# Substitutions in a nanobody against an actinomycete YcaO domain-containing protein

The starting design was a 122-residue nanobody (VHH) that sat with all three CDR loops against a YcaO domain-containing protein from Actinomycetes. The target sequence may represent one domain of that protein.

Target: MTEGTGRRPEVDLASGVEDVTLSILEWLGEQGVRAMIRVDAERMRDGQPAWTFAASGGPLDGGMRADGASVAECMGRALLRMREAGLAVPF

Starting design: QVQLVESGGGMVQPGGSLRLSCAASGFKFGLFDMSWVRRAPGKGPEWVSTIDFSGSSTYYADSVKGRFTISRDNAKNTLYLQMNSLKPEDTALYYCARVDYDVDRGGDPLYWGQGTQVTVSS

Predicted starting complex, target first:
Amino acid sequence: MTEGTGRRPEVDLASGVEDVTLSILEWLGEQGVRAMIRVDAERMRDGQPAWTFAASGGPLDGGMRADGASVAECMGRALLRMREAGLAVPF
Amino acid sequence: QVQLVESGGGMVQPGGSLRLSCAASGFKFGLFDMSWVRRAPGKGPEWVSTIDFSGSSTYYADSVKGRFTISRDNAKNTLYLQMNSLKPEDTALYYCARVDYDVDRGGDPLYWGQGTQVTVSS
Repeated sequence: MTEGTGRRPEVDLASGVEDVTLSILEWLGEQGVRAMIRVDAERMRDGQPAWTFAASGGPLDGGMRADGASVAECMGRALLRMREAGLAVPF
Repeated sequence: QVQLVESGGGMVQPGGSLRLSCAASGFKFGLFDMSWVRRAPGKGPEWVSTIDFSGSSTYYADSVKGRFTISRDNAKNTLYLQMNSLKPEDTALYYCARVDYDVDRGGDPLYWGQGTQVTVSS
């Protein structure tokens, strides 16, 4: 569990993160991180988690990937992983 | 520096079981997806199984589904492979690998240990 300066109560990160997804991507670009979110039509058609977030470069040693059945689930998992890696993701 | 040390291999008869372990150091283990890869004599590497950073999602090659179980203990920085119902075709050098991701190239098991030998013969 990682909390930065200004400590926030633990919240359900999946419930609101889709609203700021583009802002997170822009911020990552400013950090030197290449990032994308995409939907895989084949996985969606087959009833599998179709949303993928991927990021690499900059301060991310080794990159990362997260998948989810919705944008919110995908980005929530991605945000948790980025914060565990020490990124101070604004939101 | 990334270090991965596999153990638990050995000789076993068909139908037997083995549990492989991989001790990880030099990186934040709980941040990374991890894989098992094997190399049979005279063949190139074959992906066996992947587990995500949290342990919530696991993936298996068709050839091992239902027989092998990947798991991890992030508190001990250890990856495991429980191998049941072993067959002669499972004979290989088994490697633990850290999966790095690149947006353009996808996931790649770039860091490997020295491997642990599994030999299944009657």

All structures and effects described here were computed, and none was measured by experiment. Numbering is sequential along each chain and follows no antibody scheme.

The binder's CDR3 lay across the target's strands and an adjoining loop. Its Y101 made a backbone hydrogen bond with target G62, V103 nestled against the strands, and D102 and D104 formed salt bridges with target R34. Binder F32 and D100 also leaned on the G62 loop. On the target's helical surface, R81 was met by binder L31, F53 and, through a salt bridge, D33. Each round began from the best design so far, called the working design.

## Round 1: Y101→D

Substituting Y101→D in CDR3 made the design less likely to bind, by the model. Besides its backbone bond to target G62, the tyrosine had rested against G63, M64 and R65. The aspartate variant could not be placed reliably. A short, charged side chain probably cannot cover this stretch as an aromatic ring does.

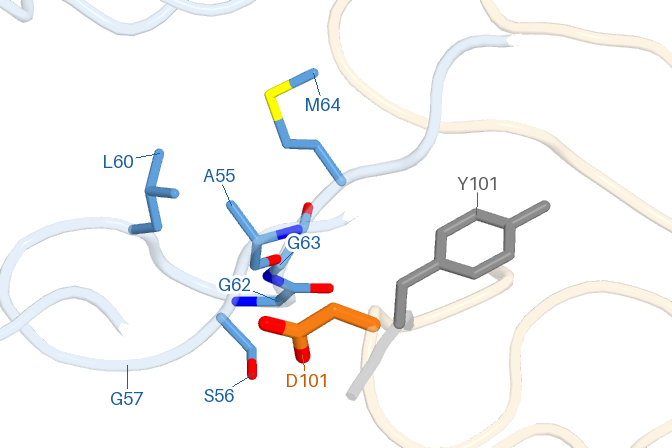
Y101→D overlaid on the earlier pose near target G62, G63 and M64, with the old side chain gray, the new one orange and target residues blue. Only one of the repeated predictions is pictured each time, with dashes for its possible hydrogen bonds; the discussion ignores those that don't recur across predictions.

## Round 2: R98→K

R98→K, at the base of CDR3, lowered the predicted likelihood of binding. The arginine had only grazed target D61 and G62, yet with lysine the model found no dependable arrangement. The positive charge was preserved, and such light contacts do not explain the loss.

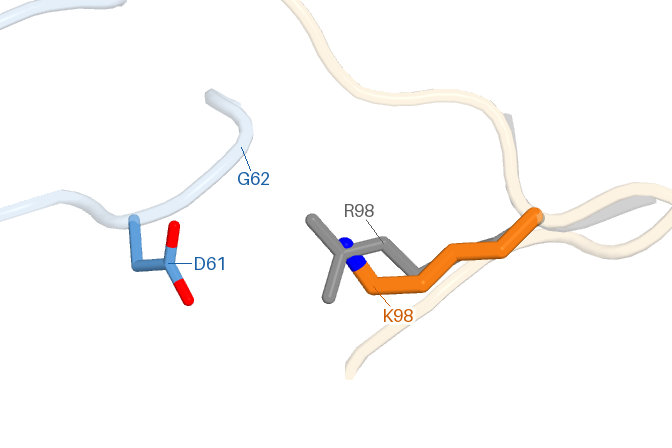
R98→K superimposed on the earlier pose, beside target D61 and G62.

## Round 3: F32→W

With F32→W in CDR1, the model judged binding less likely. Phenylalanine had lain against target loop residues D61 and G62, whereas the tryptophan variant had no well-defined position on the target. The larger ring may be hard to fit so close to the loop's backbone.

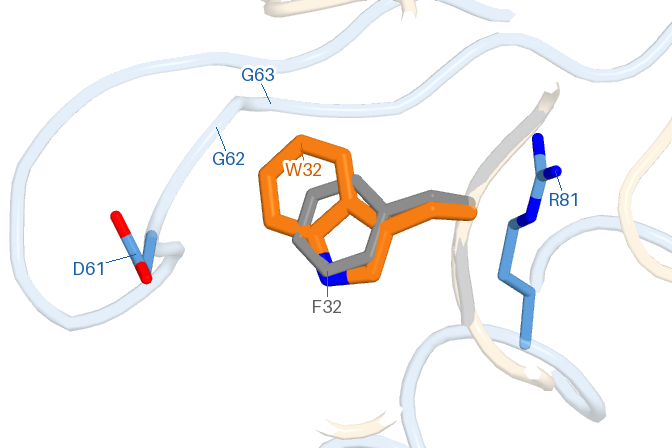
F32→W overlaid on the earlier pose, with target D61, G62, G63 and R81.

## Round 4: V103→Y

The CDR3 substitution V103→Y gave a design predicted to be less likely to bind. Valine had fitted among target R34, M36, A54 and A55, with a backbone hydrogen bond to S56. No trustworthy complex emerged with tyrosine, which is plausibly too bulky for this small, largely nonpolar patch.

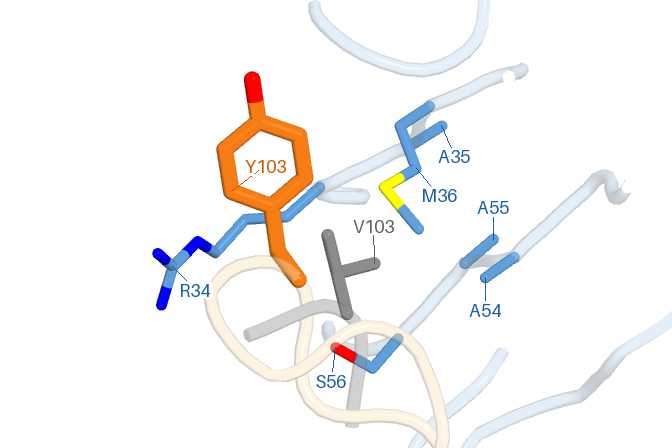
V103→Y among target R34, M36, A54, A55 and S56.

## Round 5: F32→L and D102→E

Together, F32→L in CDR1 and D102→E in CDR3 made binding less likely in the model. Binder F32 had touched target D61 and G62, and D102 had paired with target R34. The variant's placement was uncertain, although the substitutions kept hydrophobic character and negative charge respectively. Shape or reach may have mattered, but the two effects cannot be separated.

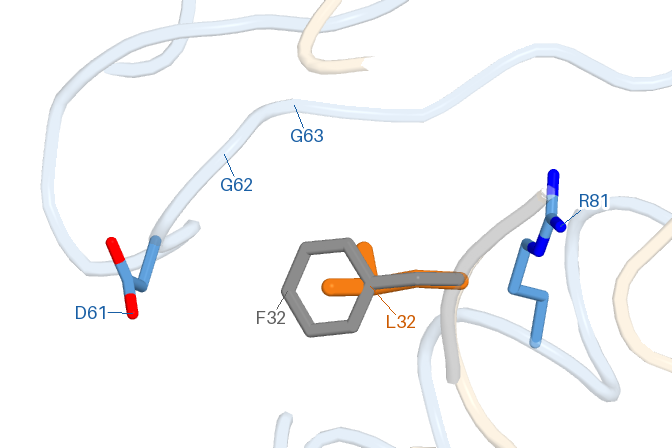
F32→L laid onto the earlier pose, near target D61, G62, G63 and R81.

## Round 6: L31→N

Modelled binding became less likely after L31→N in CDR1. Leucine had leaned on the target's helical E84 and A85 while its backbone hydrogen-bonded to R81. The asparagine variant settled into no clear position. Since asparagine offers the same backbone groups, the loss of nonpolar side-chain contact is a reasonable explanation.

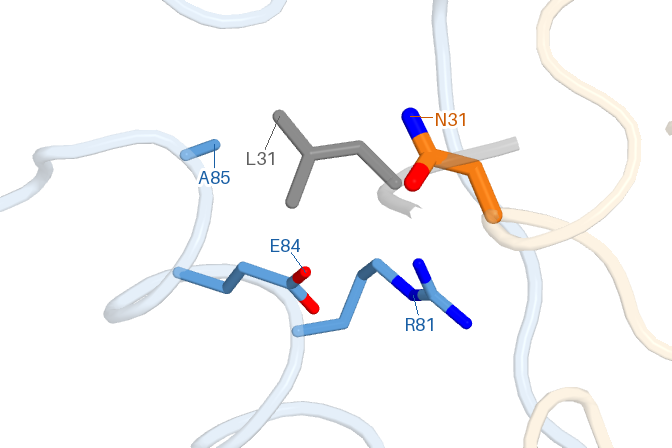
L31→N beside target R81, E84 and A85.

## Round 7: S57→Y

S57→Y in CDR2 made the design far more likely to bind, by the model. Serine had made no lasting contact. Tyrosine reached target P49, D67 and R77 and hydrogen-bonded to E73. Its long ring and polar tip appear well suited to this meeting point of loop, strand and helix.

The surroundings changed too. Binder D52 gained a salt bridge and S54 a hydrogen bond, both to target R77. At target R81, binder L31 added close contact while D33 lost its salt bridge. Y57 was carried forward in the working design.

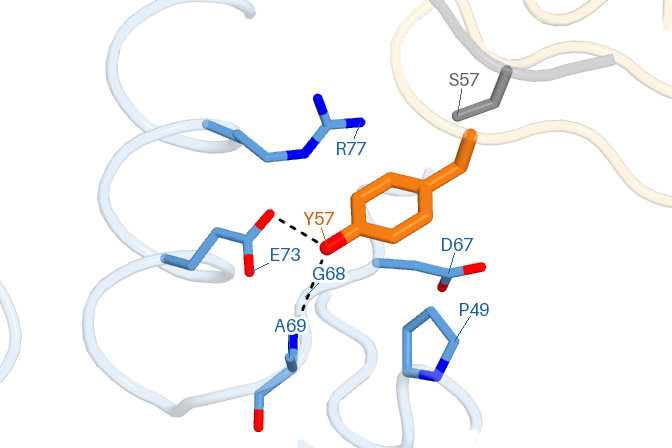
S57→Y with target P49, D67, E73 and R77.

## Round 8: F32→Q and Y101→L

The pairing of F32→Q in CDR1 with Y101→L in CDR3 was computed to be far less likely to bind. In the working design, F32 had touched target G62, while Y101 had bonded to the G62 backbone and lain along M64 and R65. The variant could not be positioned with confidence. Removing both rings probably left this loop poorly supported, though neither substitution can be blamed alone.

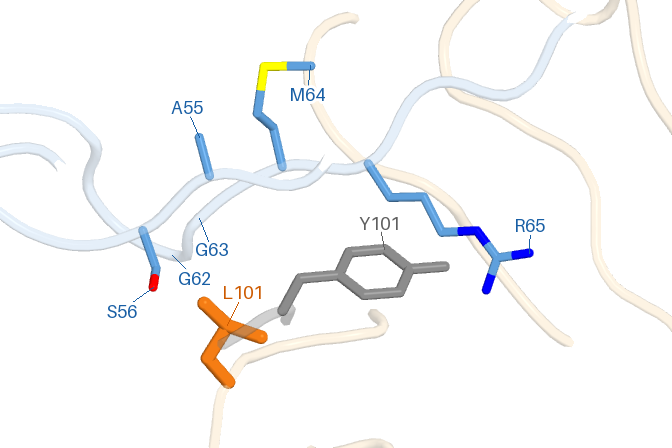
Y101→L superimposed on the earlier pose, near target G62, G63, M64 and R65.

## Round 9: V103→T

V103→T in CDR3 sharply reduced the predicted chance of binding. Valine had still occupied the patch formed by target R34, M36, A54 and A55, and the threonine variant yielded no reliable complex. Threonine is about the same size but has a hydroxyl in place of a methyl group. Taken with round 4, this suggests that the site prefers a side chain both compact and nonpolar.

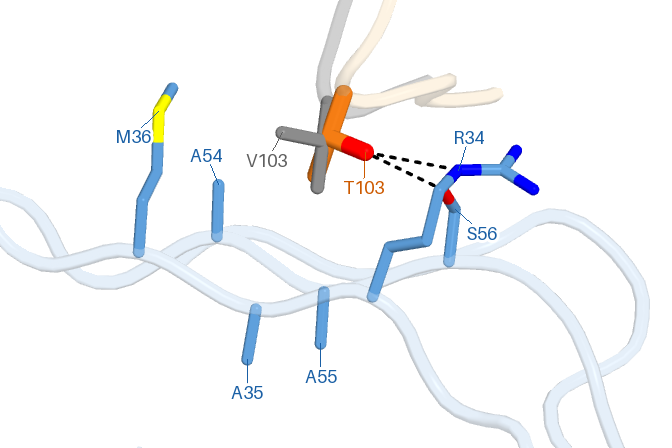
V103→T among target R34, M36, A54, A55 and S56.

## Round 10: Y57→T

After Y57→T in CDR2, the model rated the design far less likely to bind. Tyrosine had engaged target P49, D67, E73 and R77, but threonine merely brushed R77. Binder D52 and S54 lost their bonds to R77, L31 no longer pressed against target R81, and the salt bridge from binder D33 to R81 returned. This reversal of round 7 suggests that the tyrosine also held its neighbours in place.

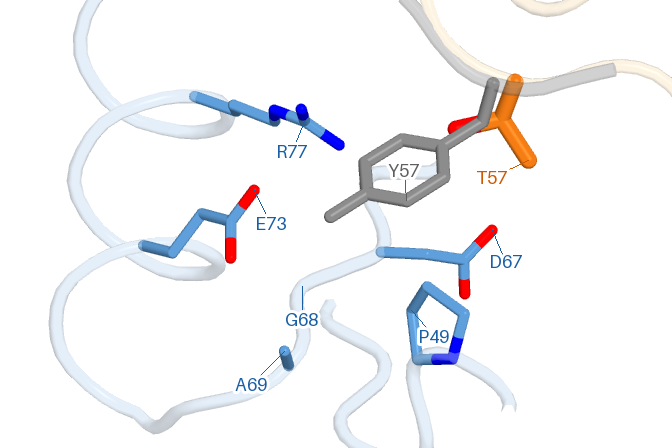
Y57→T with target P49, D67, E73 and R77.

## Round 11: D52→Y and Y57→S

Combining D52→Y and Y57→S in CDR2 left the design far less likely to bind, according to the model. The substitutions removed the carboxylate that had paired with target R77 and the ring that had reached P49, D67, E73 and R77. No convincing placement remained. Serine had already fared much worse than tyrosine at 57, so the effect of D52→Y itself is unknown.

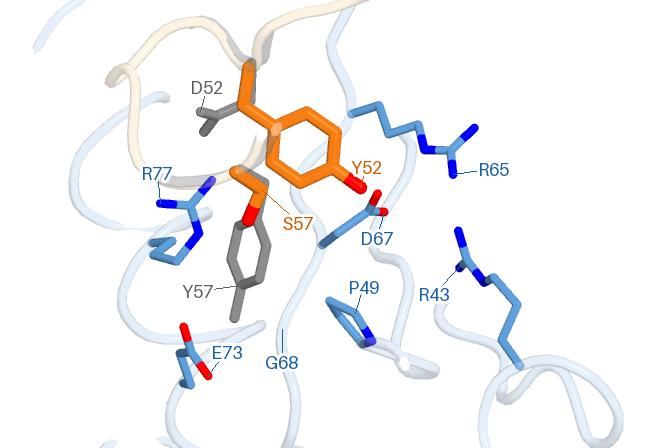
D52→Y and Y57→S overlaid on the earlier pose, with target P49, R65, D67, E73 and R77.

## Round 12: Y101→E

Binding was predicted to be much less likely with Y101→E in CDR3. Tyrosine had rested on target M64 and R65 and shared a backbone bond with G62, while the glutamate variant had no dependable position. Both acidic replacements at 101 thus fared poorly despite the nearby target R65, which suggests that a broad ring matters more here than an opposite charge.

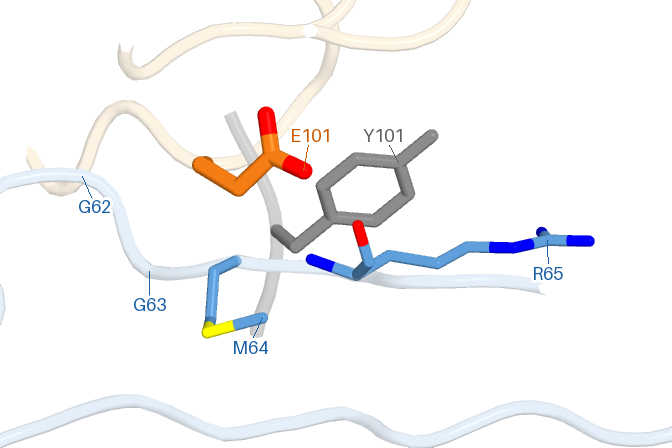
Y101→E laid onto the earlier pose, beside target G62, G63, M64 and R65.

## Round 13: F32→N

F32→N in CDR1 made the nanobody less likely to bind, by the model. Phenylalanine had lain against target G62, and asparagine kept no consistent contact with the target. With tryptophan also disfavored, phenylalanine seems to offer about the right size and nonpolar surface for this loop.

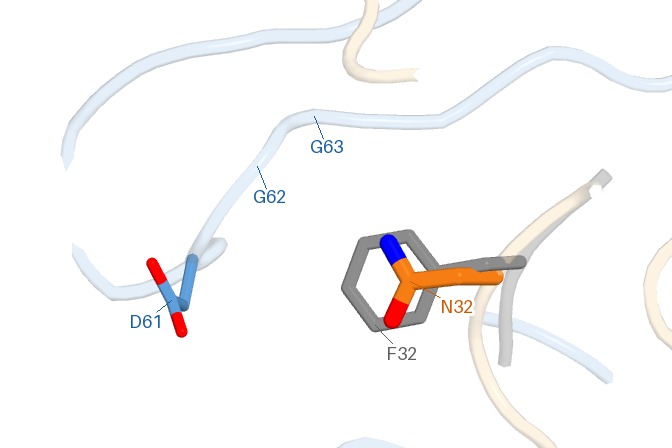
F32→N near target D61, G62 and G63.

## Round 14: F53→W

F53→W in CDR2 raised the modelled likelihood of binding. Both rings contacted the same target residues, A66, R77 and R81, and elsewhere binder Y101 regained contact with target G63. Aromatic faces pair well with arginine side chains, and the broader indole may cover them more fully, although the unchanged partners leave this an inference. W53 joined the working design.

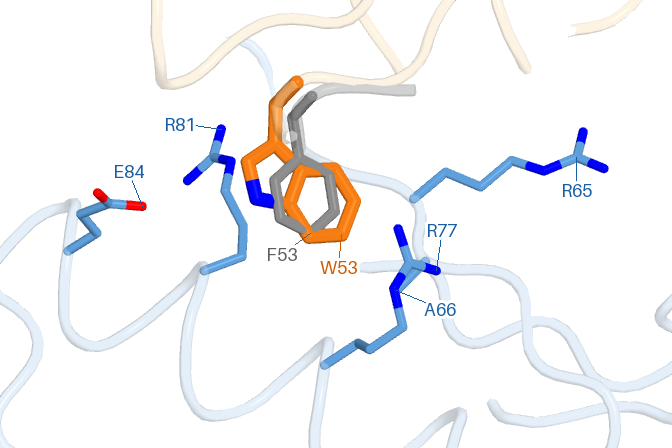
F53→W with target A66, R77 and R81.

## Round 15: Y101→W and D108→E

With Y101→W and D108→E, both in CDR3, the design was more likely to bind, by the model. Tryptophan kept the backbone hydrogen bond to target G62 and the contacts with G63, M64 and R65. Neither aspartate nor glutamate at 108 touched the target consistently. The larger ring is a plausible source of the gain, but neither substitution was tried alone. Both were carried forward.

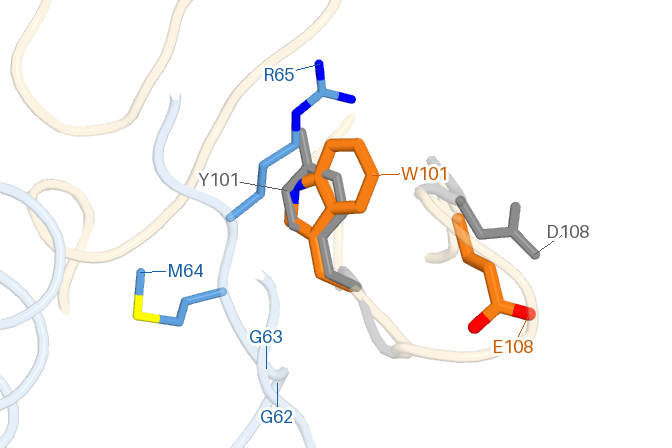
Y101→W and D108→E, with target G62, G63, M64 and R65.

## Round 16: Y57→T

Repeated on the updated working design, Y57→T in CDR2 made predicted binding less likely. Threonine retained none of the tyrosine's contacts with target P49, D67, E73 and R77, and binder S54 lost its hydrogen bond to R77. The setback was milder than in round 10, perhaps because the salt bridge from binder D52 to R77 survived this time.

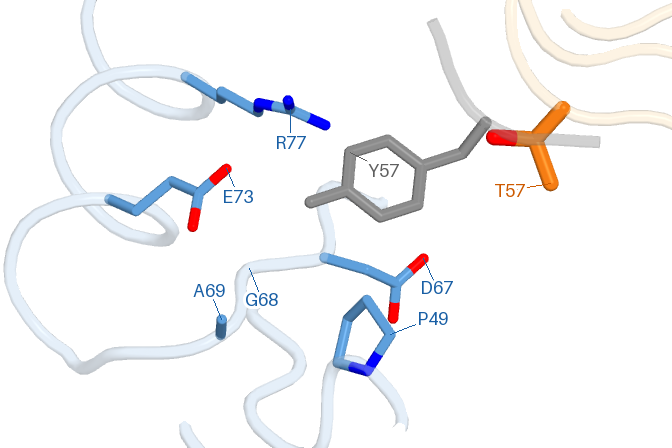
Y57→T beside target P49, D67, E73 and R77.

## Round 17: W53→G

The CDR2 substitution W53→G was predicted to make binding far less likely. Tryptophan had lain against target R77 and R81, whereas glycine scarcely reached R81. Binder D33 and D52 formed salt bridges with R81, binder L31 lost its backbone bond to it, and binder K28 gained a hydrogen bond to the backbone of target E84. The new polar contacts apparently could not make up for the missing ring, and glycine may also have loosened the loop.

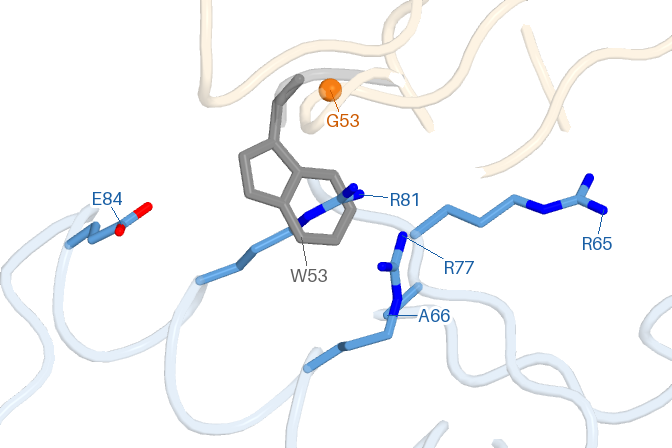
W53→G with target A66, R77, R81 and E84.

## The final design: F53→W, S57→Y, Y101→W and D108→E

The best design overall was the working design from round 15. By the model, it was far more likely to bind than the starting nanobody, and its interface was predicted with confidence.

Final design: QVQLVESGGGMVQPGGSLRLSCAASGFKFGLFDMSWVRRAPGKGPEWVSTIDWSGSYTYYADSVKGRFTISRDNAKNTLYLQMNSLKPEDTALYYCARVDWDVDRGGEPLYWGQGTQVTVSS

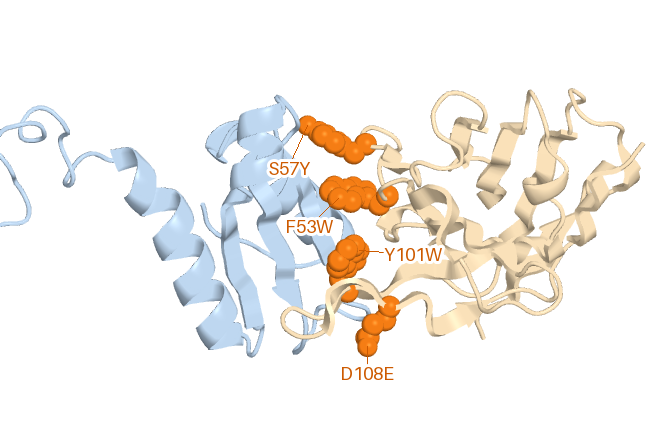
The whole final complex, with the target pale blue, the binder pale orange and the side chains that differ from the start as orange spheres.

## What this target wants from a binder

The predictions favored large aromatic side chains in CDR2, around the target's helical arginines. Tyrosine at binder position 57 gave the largest gain, reaching target P49, D67, E73 and R77, and tryptophan at 53 covered R77 and R81. Binder D52 and S54 added polar bonds to R77, and binder Y59 bonded to target D67, though none of these three was tested alone.

Along the target's G62 to R65 stretch, the predictions favored tyrosine or tryptophan at binder position 101, with its backbone bond intact, and phenylalanine at 32. The strand patch around target M36 preferred compact, nonpolar valine at 103, flanked by the aspartates at 102 and 104 that paired with target R34. Leucine at 31 and arginine at 98 were also best kept.

By the model, the substitutions to avoid were small residues at 53 or 57, acids at 101, a polar residue such as asparagine at 31, and bulkier or more polar side chains at 32 or 103.